Designing a minibinder against a Pseudomonas TnsA endonuclease N-terminal domain-containing protein

A helical tryptophan, flanked by leucines and glutamines, marks the site examined here on a TnsA endonuclease N-terminal domain-containing protein from Pseudomonas sp. What follows is a ranked series of variants of a 94-residue minibinder. All structures and outcomes come from computational prediction, and none is measured.

Target sequence: MPNIKITAKSGKRPDLNNTYFRSRWEANYARYLNWLIEQGVDFTRWEYEKTTFHFENIKRGTRYYTPDFKVVCKDGTVEYHEIKGWHYPKGETALKRMAKEYPKVKIAVIDADWFKAVNRQGIPSLIPGWE

Starting binder: MSAEEKLEELAEEIIEFFREAREQGAPEFPRKEKLLSHKLEKYRRGEIEISEVGKLGKMLLYPEEKYPEEHKRRLRELRKELEKIMKEYGEEQQ

The two are predicted to dock like this:
């Protein structure tokens, strides 16, 4: 029986291998990726907060950036998907640094407009566990 | 033509519309062309019924505010035709 409970924003999700997600949006995005993978569309797997980039050309201190998702495409290439939440101002700085120091790394930003569009189209009703 | 055959042909028309809209700068999210193409391939392999292709197509034909008016008009026409043929298909299954 499907139940939609929006009782906590952060926490473990049993349907996502007990992975701890920082927000409902990130958990739902993981479910969207699983749905695409099941359909055989675009991607084969993902990892949550497992890859950290280090910015070597910053004059003050050591800086790093951990995108939300590493996503493996069907052709074997890798891209990173960043969920734009309340930390967006910090994410803008990291994305500028990524573009400068890692220009070949593909990053896609998933924002509120993305979630709004998905909801308007009824796509969540096709994705098990969507919150 | 049977409603099933009409649905299959309409799915191809809808896929082509999504492809053309993407090529003209429409957002690719949520990968409408690829999603519907995959469902149609499953149907052709005998893995699902054509009605599952029709249901997904109906959801994907939701009007996008950012489309030019001509694209919105075509999208509404495709959705209306899909609803008509889905009804015809349901009547043929009775």
């Amino acid at each position: 029986m499907p139940n939609i409970k929006i009782t906590a924003k952060s926490g473990k999700r049993p349907d996502l291998n007990n992975t701890y997600f920082r927000s409902r949006w990130e958990a739902n995005y993981a479910r969207y990726l699983n749905w695409l993978i099941e359909q055989g569309v675009d991607f084969t797997r993902w990892e949550y907060e497992k890859t950290t980039f280090h910015f070597e050309n910053i004059k003050r201190g050591t800086r790093y950036y951990t995108p939300d998702f590493k996503v493996v495409c069907k052709d074997g290439t890798v891209e990173y998907h960043e969920i734009k939440g309340w930390h967006y101002p910090k994410g803008e700085t990291a994305l500028k640094r990524m573009a400068k120091e890692y220009p070949k790394v593909k990053i896609a930003v998933i924002d509120a407009d993305w979630f709004k569009a998905v909801n308007r189209q009824g796509i969540p009703s096709l994705i098990p566990g969507w919150e | 033509m049977s409603a099933e055959e009409k649905l299959e042909e309409l799915a191809e028309e809808i896929i082509e519309f999504f492809r053309e809209a993407r090529e003209q700068g429409a957002p690719e999210f949520p990968r409408k062309e690829k999603l519907l193409s995959h469902k149609l391939e499953k149907y052709r392999r005998g893995e699902i019924e054509i009605s599952e292709v029709g249901k997904l197509g109906k959801m994907l034909l939701y009007p996008e505010e950012k489309y030019p008016e001509e694209h919105k008009r075509r999208l509404r026409e495709l959705r209306k035709e899909l609803e008509k043929i889905m009804k015809e298909y349901g009547e043929e299954q009775q």

In the starting model, the binder's second helix lies against that tryptophan, W35, and reaches a target loop carrying V41 and D42, while its third helix touches target L126. Each design makes one edit to the parent sequence, meaning the best binder so far.

Q: Binder K34, in the second helix, rests against target V41 and forms a salt bridge with D42. Is the K34Q design predicted to out-bind the parent sequence?

A: No, it falls short, and no reliable pose emerges. Glutamine is polar but uncharged, so losing the attraction to D42 is the likely cost.

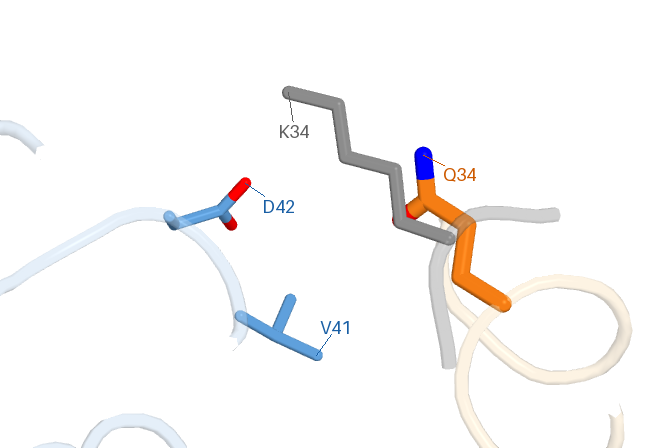
K34Q is shown beside target V41 and D42, with the old side chain gray, the new one orange and target residues blue. Only one of the repeated predictions is pictured each time, with dashes for its possible hydrogen bonds; the description keeps to bonds found in a majority of the models.

Q: Binder F29, also in the second helix, packs against target Y32 and V118. Is it correct to say that F29H outperforms the parent sequence in modelled binding?

A: No, it underperforms, and its placement is uncertain. Histidine keeps a ring but is smaller and more polar, which probably suits this greasy patch less well.

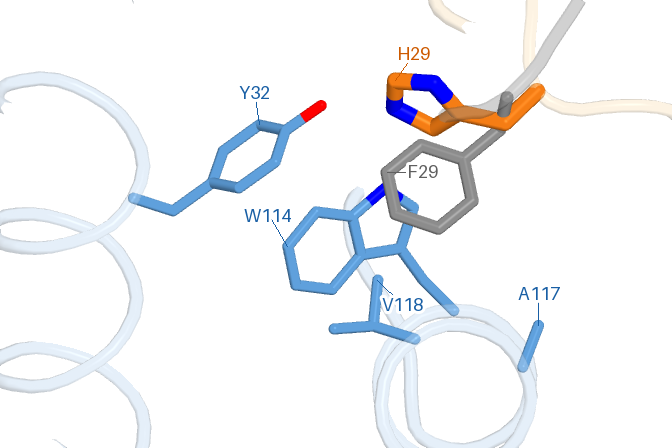
F29H is shown with target Y32, W114, A117 and V118.

Q: Binder Y62 sits in a loop and makes no consistent contact with the target. Should Y62F be avoided?

A: Not necessarily; it is predicted to be neutral, and the parent sequence stays. The phenylalanine grazes target R120 and Q121, and binder M59 gains contact with target G122. The tyrosine hydroxyl appears to matter little here.

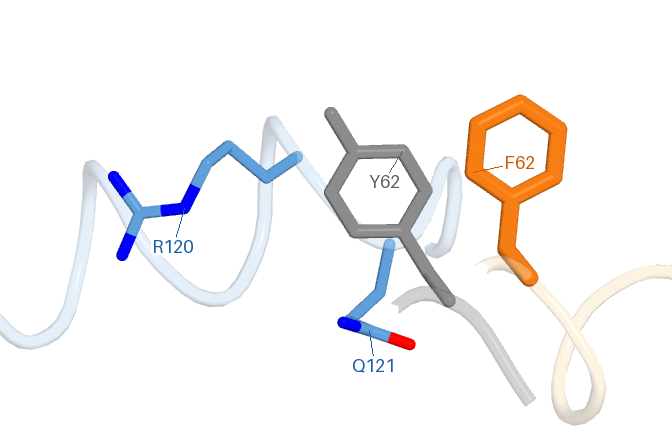
Y62F is shown with target R120 and Q121.

Q: Binder L60, in the third helix, has no lasting target contact. Is predicted binding lower or higher after L60Y?

A: Lower, with no dependable pose. The contacts offer no explanation, though a bulky tyrosine might disturb how the binder's own helices fit together.

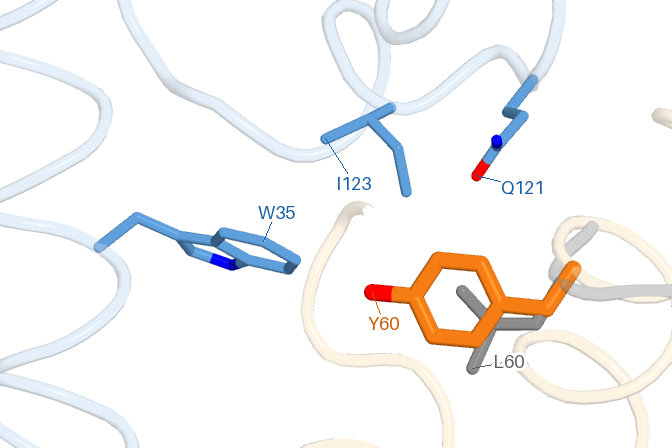
L60Y is laid onto the earlier design's pose, near target W35, Q121 and I123.

Q: Binder K32, in the second helix, only brushes target Q121. Does K32A raise, lower or preserve computed binding?

A: It lowers it, and the binder cannot be placed with confidence. So light a contact hardly accounts for the loss; the lysine may contribute through its charge or within the binder itself.

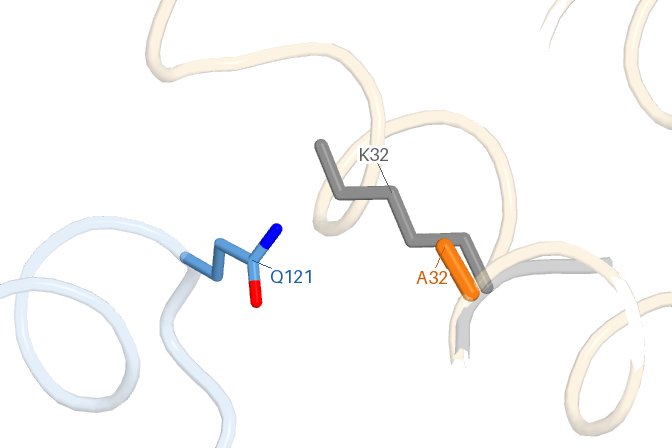
K32A is shown with target Q121.

Q: Binder K39, in the second helix, hydrogen-bonds to target Q39. Can the K39Y design out-bind the parent sequence in the prediction?

A: Yes, it can, and K39Y is carried forward. The pose shifts, with the tyrosine lightly touching target W35, Q39 and L126, while binder M59 gains packing against target G122 and I123. The benefit may come more from this reseating than from the ring's own contacts.

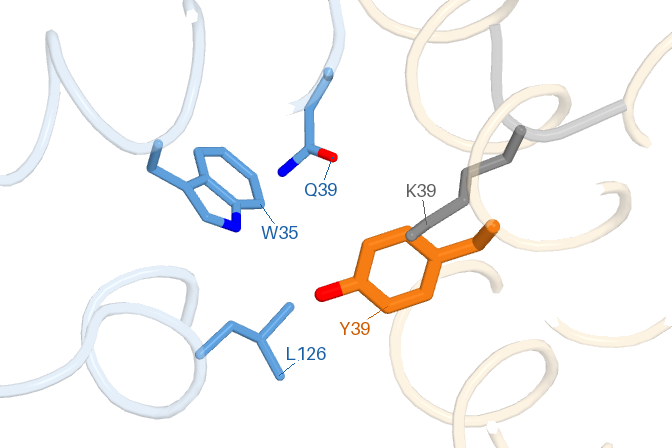
K39Y is shown with target W35, Q39 and L126.

Q: Binder M59, in the third helix, now lies against target G122, I123 and L126. Is it correct to expect M59F to outperform the parent sequence?

A: No, it is predicted to bind less well and has no trustworthy pose. Flexible methionine can probably follow this surface in a way that a rigid ring cannot.

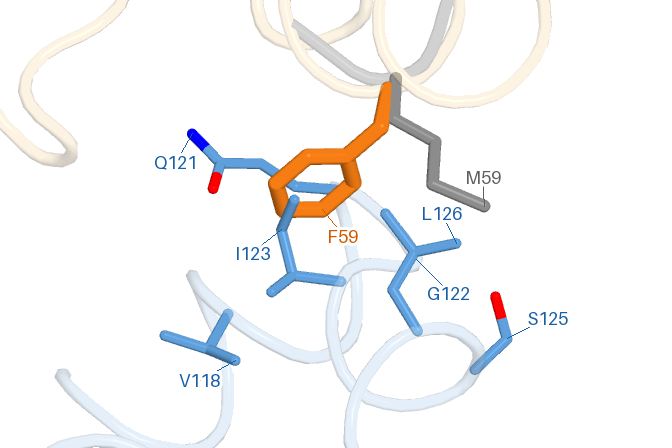
M59F is laid onto the earlier design's pose, with target residues including G122, I123 and L126.

Q: Binder R45, in the second helix, makes no regular contact with the target. Should R45K be avoided?

A: Not necessarily; modelled binding is about the same, and the parent sequence keeps arginine. Lysine makes no regular contact either, so trading one positive side chain for another seems to leave the interface alone.

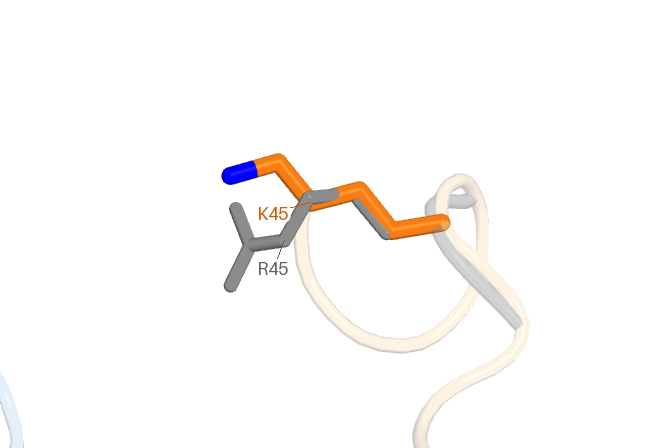
R45K is shown with the old binder laid onto the new pose and no target residue close enough to draw.

Q: Binder E64, in a loop, just grazes target Q121. Is expected binding lower or higher after E64Y?

A: Neither; it is essentially the same, and the edit is not kept. The tyrosine rests on target A117, apparently exchanging one peripheral contact for another of similar worth.

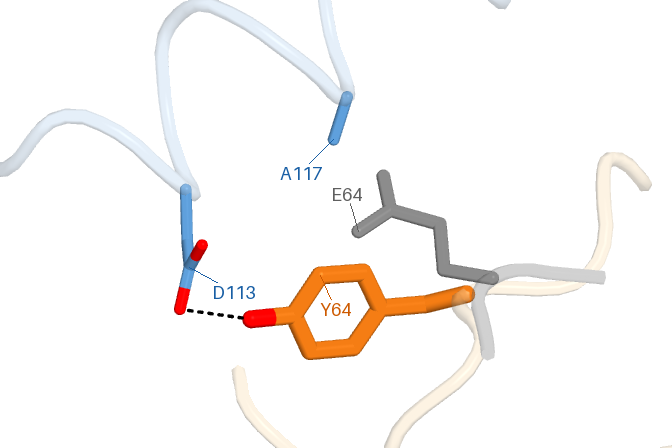
E64Y is shown near target D113 and A117, with the old binder laid onto the new pose.

Q: Binder M59 still packs against target G122, I123 and L126. Does M59W raise, lower or preserve predicted binding?

A: It probably lowers it, so methionine stays. The pose shifts and the tryptophan meets target Y32, W114, A117, V118, Q121 and I123. Binder R31 gains a salt bridge to target E79, and binder Y39 and K58 pack against target W35 and Q121, respectively. As with phenylalanine, a large ring may fit poorly where methionine sits, and added contacts in a different pose need not mean a better fit.

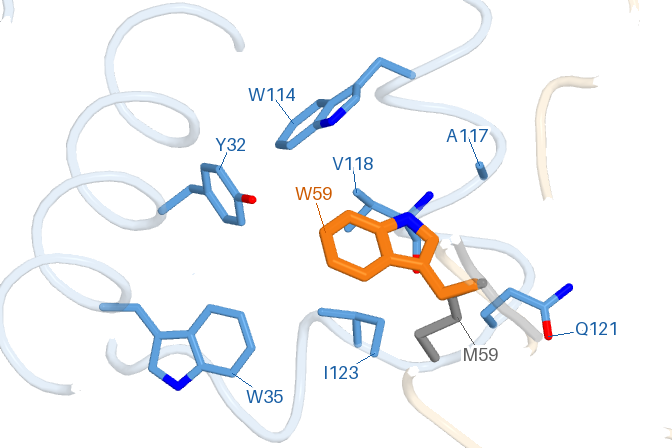
M59W is shown with the old binder laid onto the new pose, near target residues including Y32, W114 and I123.

Q: Binder L56, in the third helix, presses against target W35. Is the L56H design expected to out-bind the parent sequence?

A: No, it falls far short, with no reliable pose. Placing polar ring nitrogens against the tryptophan likely spoils a hydrophobic contact that leucine makes well.

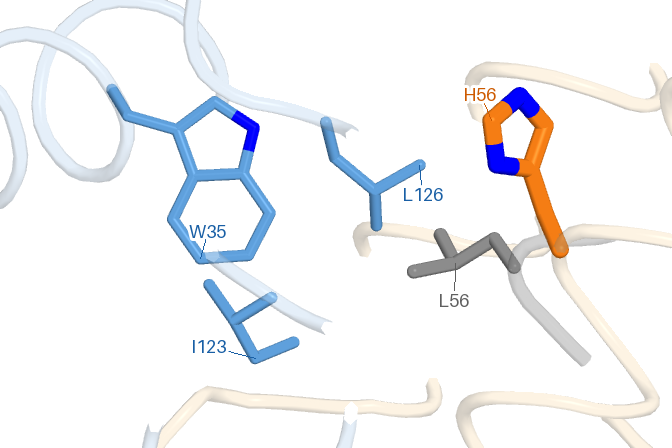
L56H is shown with target W35, I123 and L126.

Q: Binder H38, in the second helix, both hydrogen-bonds to and packs against target Q39. Is it correct to say that H38A outperforms the parent sequence in computed binding?

A: Yes, by a wide margin, and H38A joins K39Y in the parent sequence. Alanine only skims target Q39, which gains a hydrogen bond from binder K42. Histidine may have crowded the glutamine, whereas alanine leaves room for another partner and also favors a helix. A residue can make a hydrogen bond and still be worth replacing.

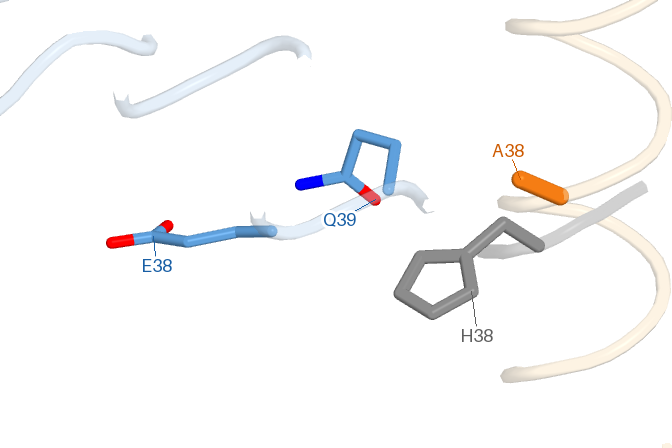
H38A is shown with target E38 and Q39.

Q: Binder L56 now touches both W35 and L126 of the target. Should L56W be avoided?

A: Yes, predicted binding drops sharply. Tryptophan reaches the same two residues, while binder F29 gains packing against target Q121 and binder R31 against target D42 and F43. However, binder L35 loses target V41, and binder M59 loses target Q121 and G122. The bulky ring seems to disturb neighboring contacts. Together with L56H, this suggests that shape matters here as well as hydrophobicity.

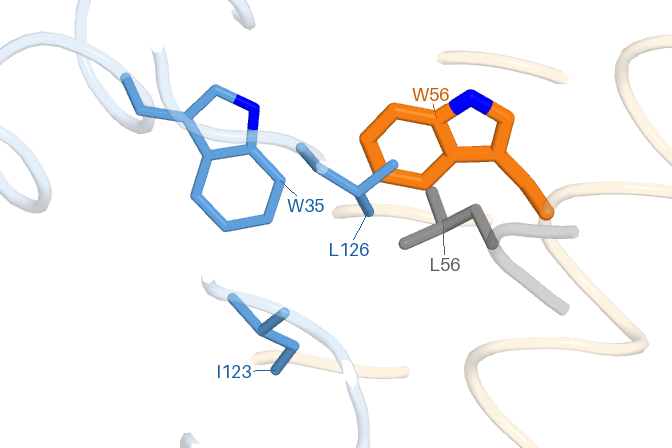
L56W is shown with target W35, I123 and L126.

Q: Binder Y67 is a loop residue without a persistent target contact. Is modelled binding lower or higher after Y67W?

A: Lower. Tryptophan makes no persistent contact either, but binder E64 loses the salt bridge it has by now with target R120 and hydrogen-bonds to Q121 instead. The harm may be indirect, through a rearranged loop.

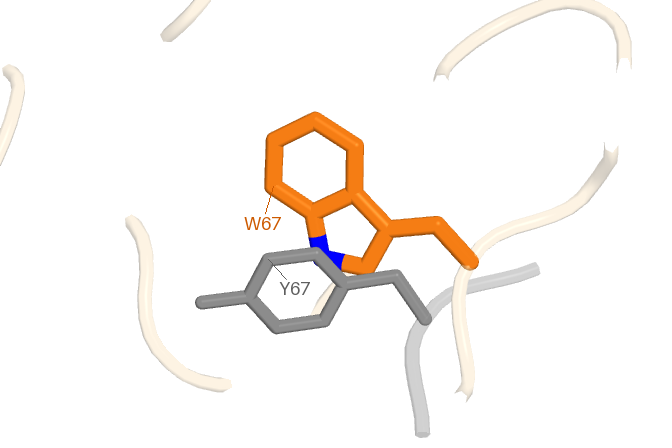
Y67W is shown with no target residue near enough to draw.

Q: Binder K34 retains its packing against target V41 and its salt bridge with D42. Does K34R raise, lower or preserve expected binding?

A: It preserves it, and the parent sequence keeps lysine. Arginine makes both contacts, while binder R31 and E64 gain packing against target F43 and A117, respectively. Set beside K34Q, this points to positive charge as the feature that counts.

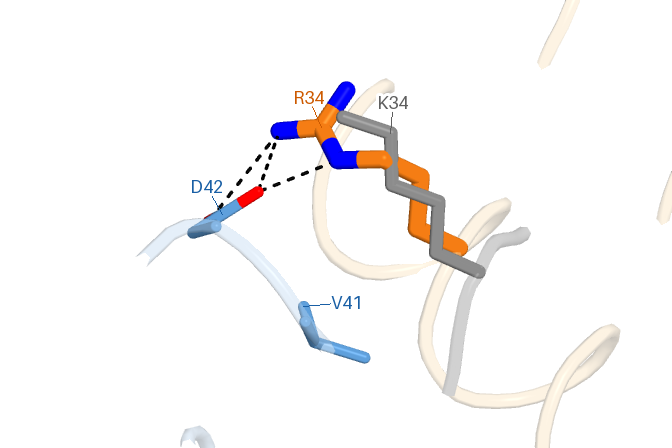
K34R is shown with target V41 and D42.

Q: Binder R31, in the second helix, hydrogen-bonds to target Y32, lies against L36 and forms a salt bridge with D42. Can the R31L design out-bind the parent sequence in the prediction?

A: No, it falls far short. Leucine makes only glancing contact with target Y32, L36, V41 and D42. It lacks arginine's reach, charge and hydrogen-bond donors, which probably explains the size of the loss.

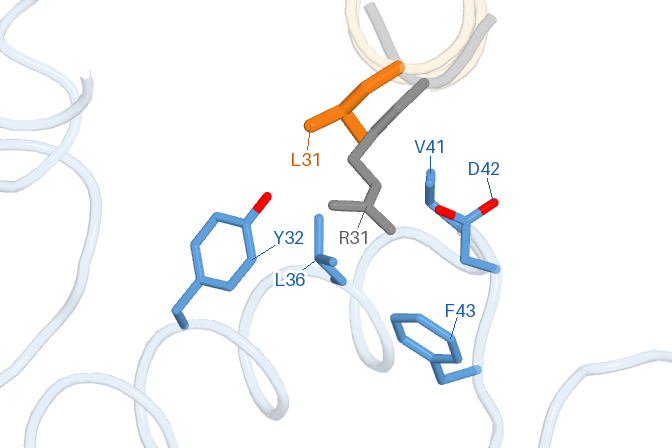
R31L is shown with target Y32, L36, V41, D42 and F43.

Q: Binder P30, early in the second helix, makes no consistent target contact. Is it correct to say that P30A outperforms the parent sequence in predicted binding?

A: Yes, it does, and P30A is carried forward. Alanine also lacks a consistent contact, so the interface does not explain the gain. Replacing proline may steady the helix next to binder R31.

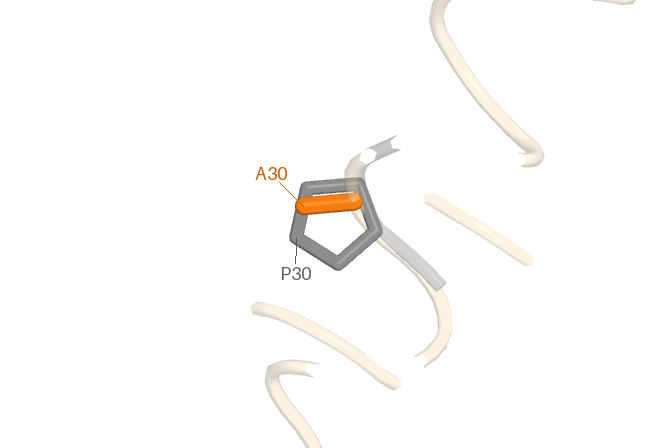
P30A is shown with no target residue near enough to draw.

Q: Binder L35, in the second helix, nestles among target W35, L36, Q39 and V41. Should L35M be avoided?

A: Not necessarily; the computed effect is neutral, and leucine stays. Methionine touches the same residues, and binder Y39 gains a hydrogen bond and packing with target W35, without evident benefit. Either nonpolar side chain seems to fill this space adequately.

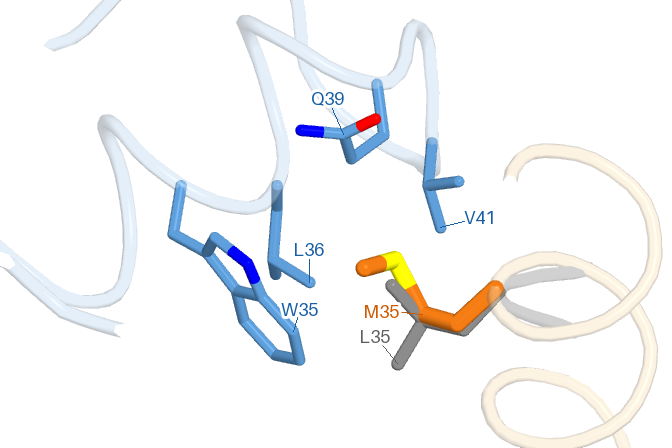
L35M is shown with target W35, L36, Q39 and V41.

The best design overall combines P30A, H38A and K39Y. It is predicted to bind far better than the starting binder, and its interface is modelled with confidence.

Final binder: MSAEEKLEELAEEIIEFFREAREQGAPEFARKEKLLSAYLEKYRRGEIEISEVGKLGKMLLYPEEKYPEEHKRRLRELRKELEKIMKEYGEEQQ

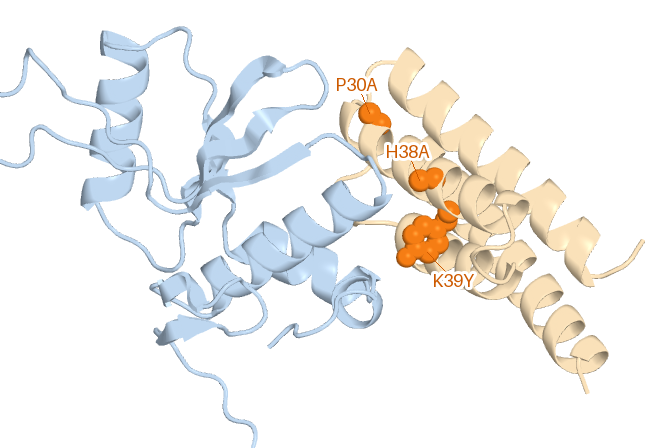
The whole final complex is shown with the target pale blue, the binder pale orange and the side chains that differ from the start as orange spheres.

Against this target, the predictions favor a binder that pairs positive charge with closely fitted nonpolar packing. Target D42 is met by binder R31, which also engages target Y32 and L36, and by lysine or arginine at binder position 34. Around target W35 and L126, the preferred binder side chains are leucine or methionine at 35, leucine at 56 and methionine at 59. Near target Q39, the predictions favor a small alanine at binder position 38 and tyrosine at 39, with binder K42 supplying the hydrogen bond. Earlier in that helix, they prefer phenylalanine to histidine at 29, alanine to proline at 30 and lysine to alanine at 32.

Binder positions 45, 62 and 64 appear tolerant of the edits tried. The predictions argue against removing the charge at 31 or 34, putting rings at 56 or 59, and enlarging L60 or Y67, even though neither holds a steady contact with the target.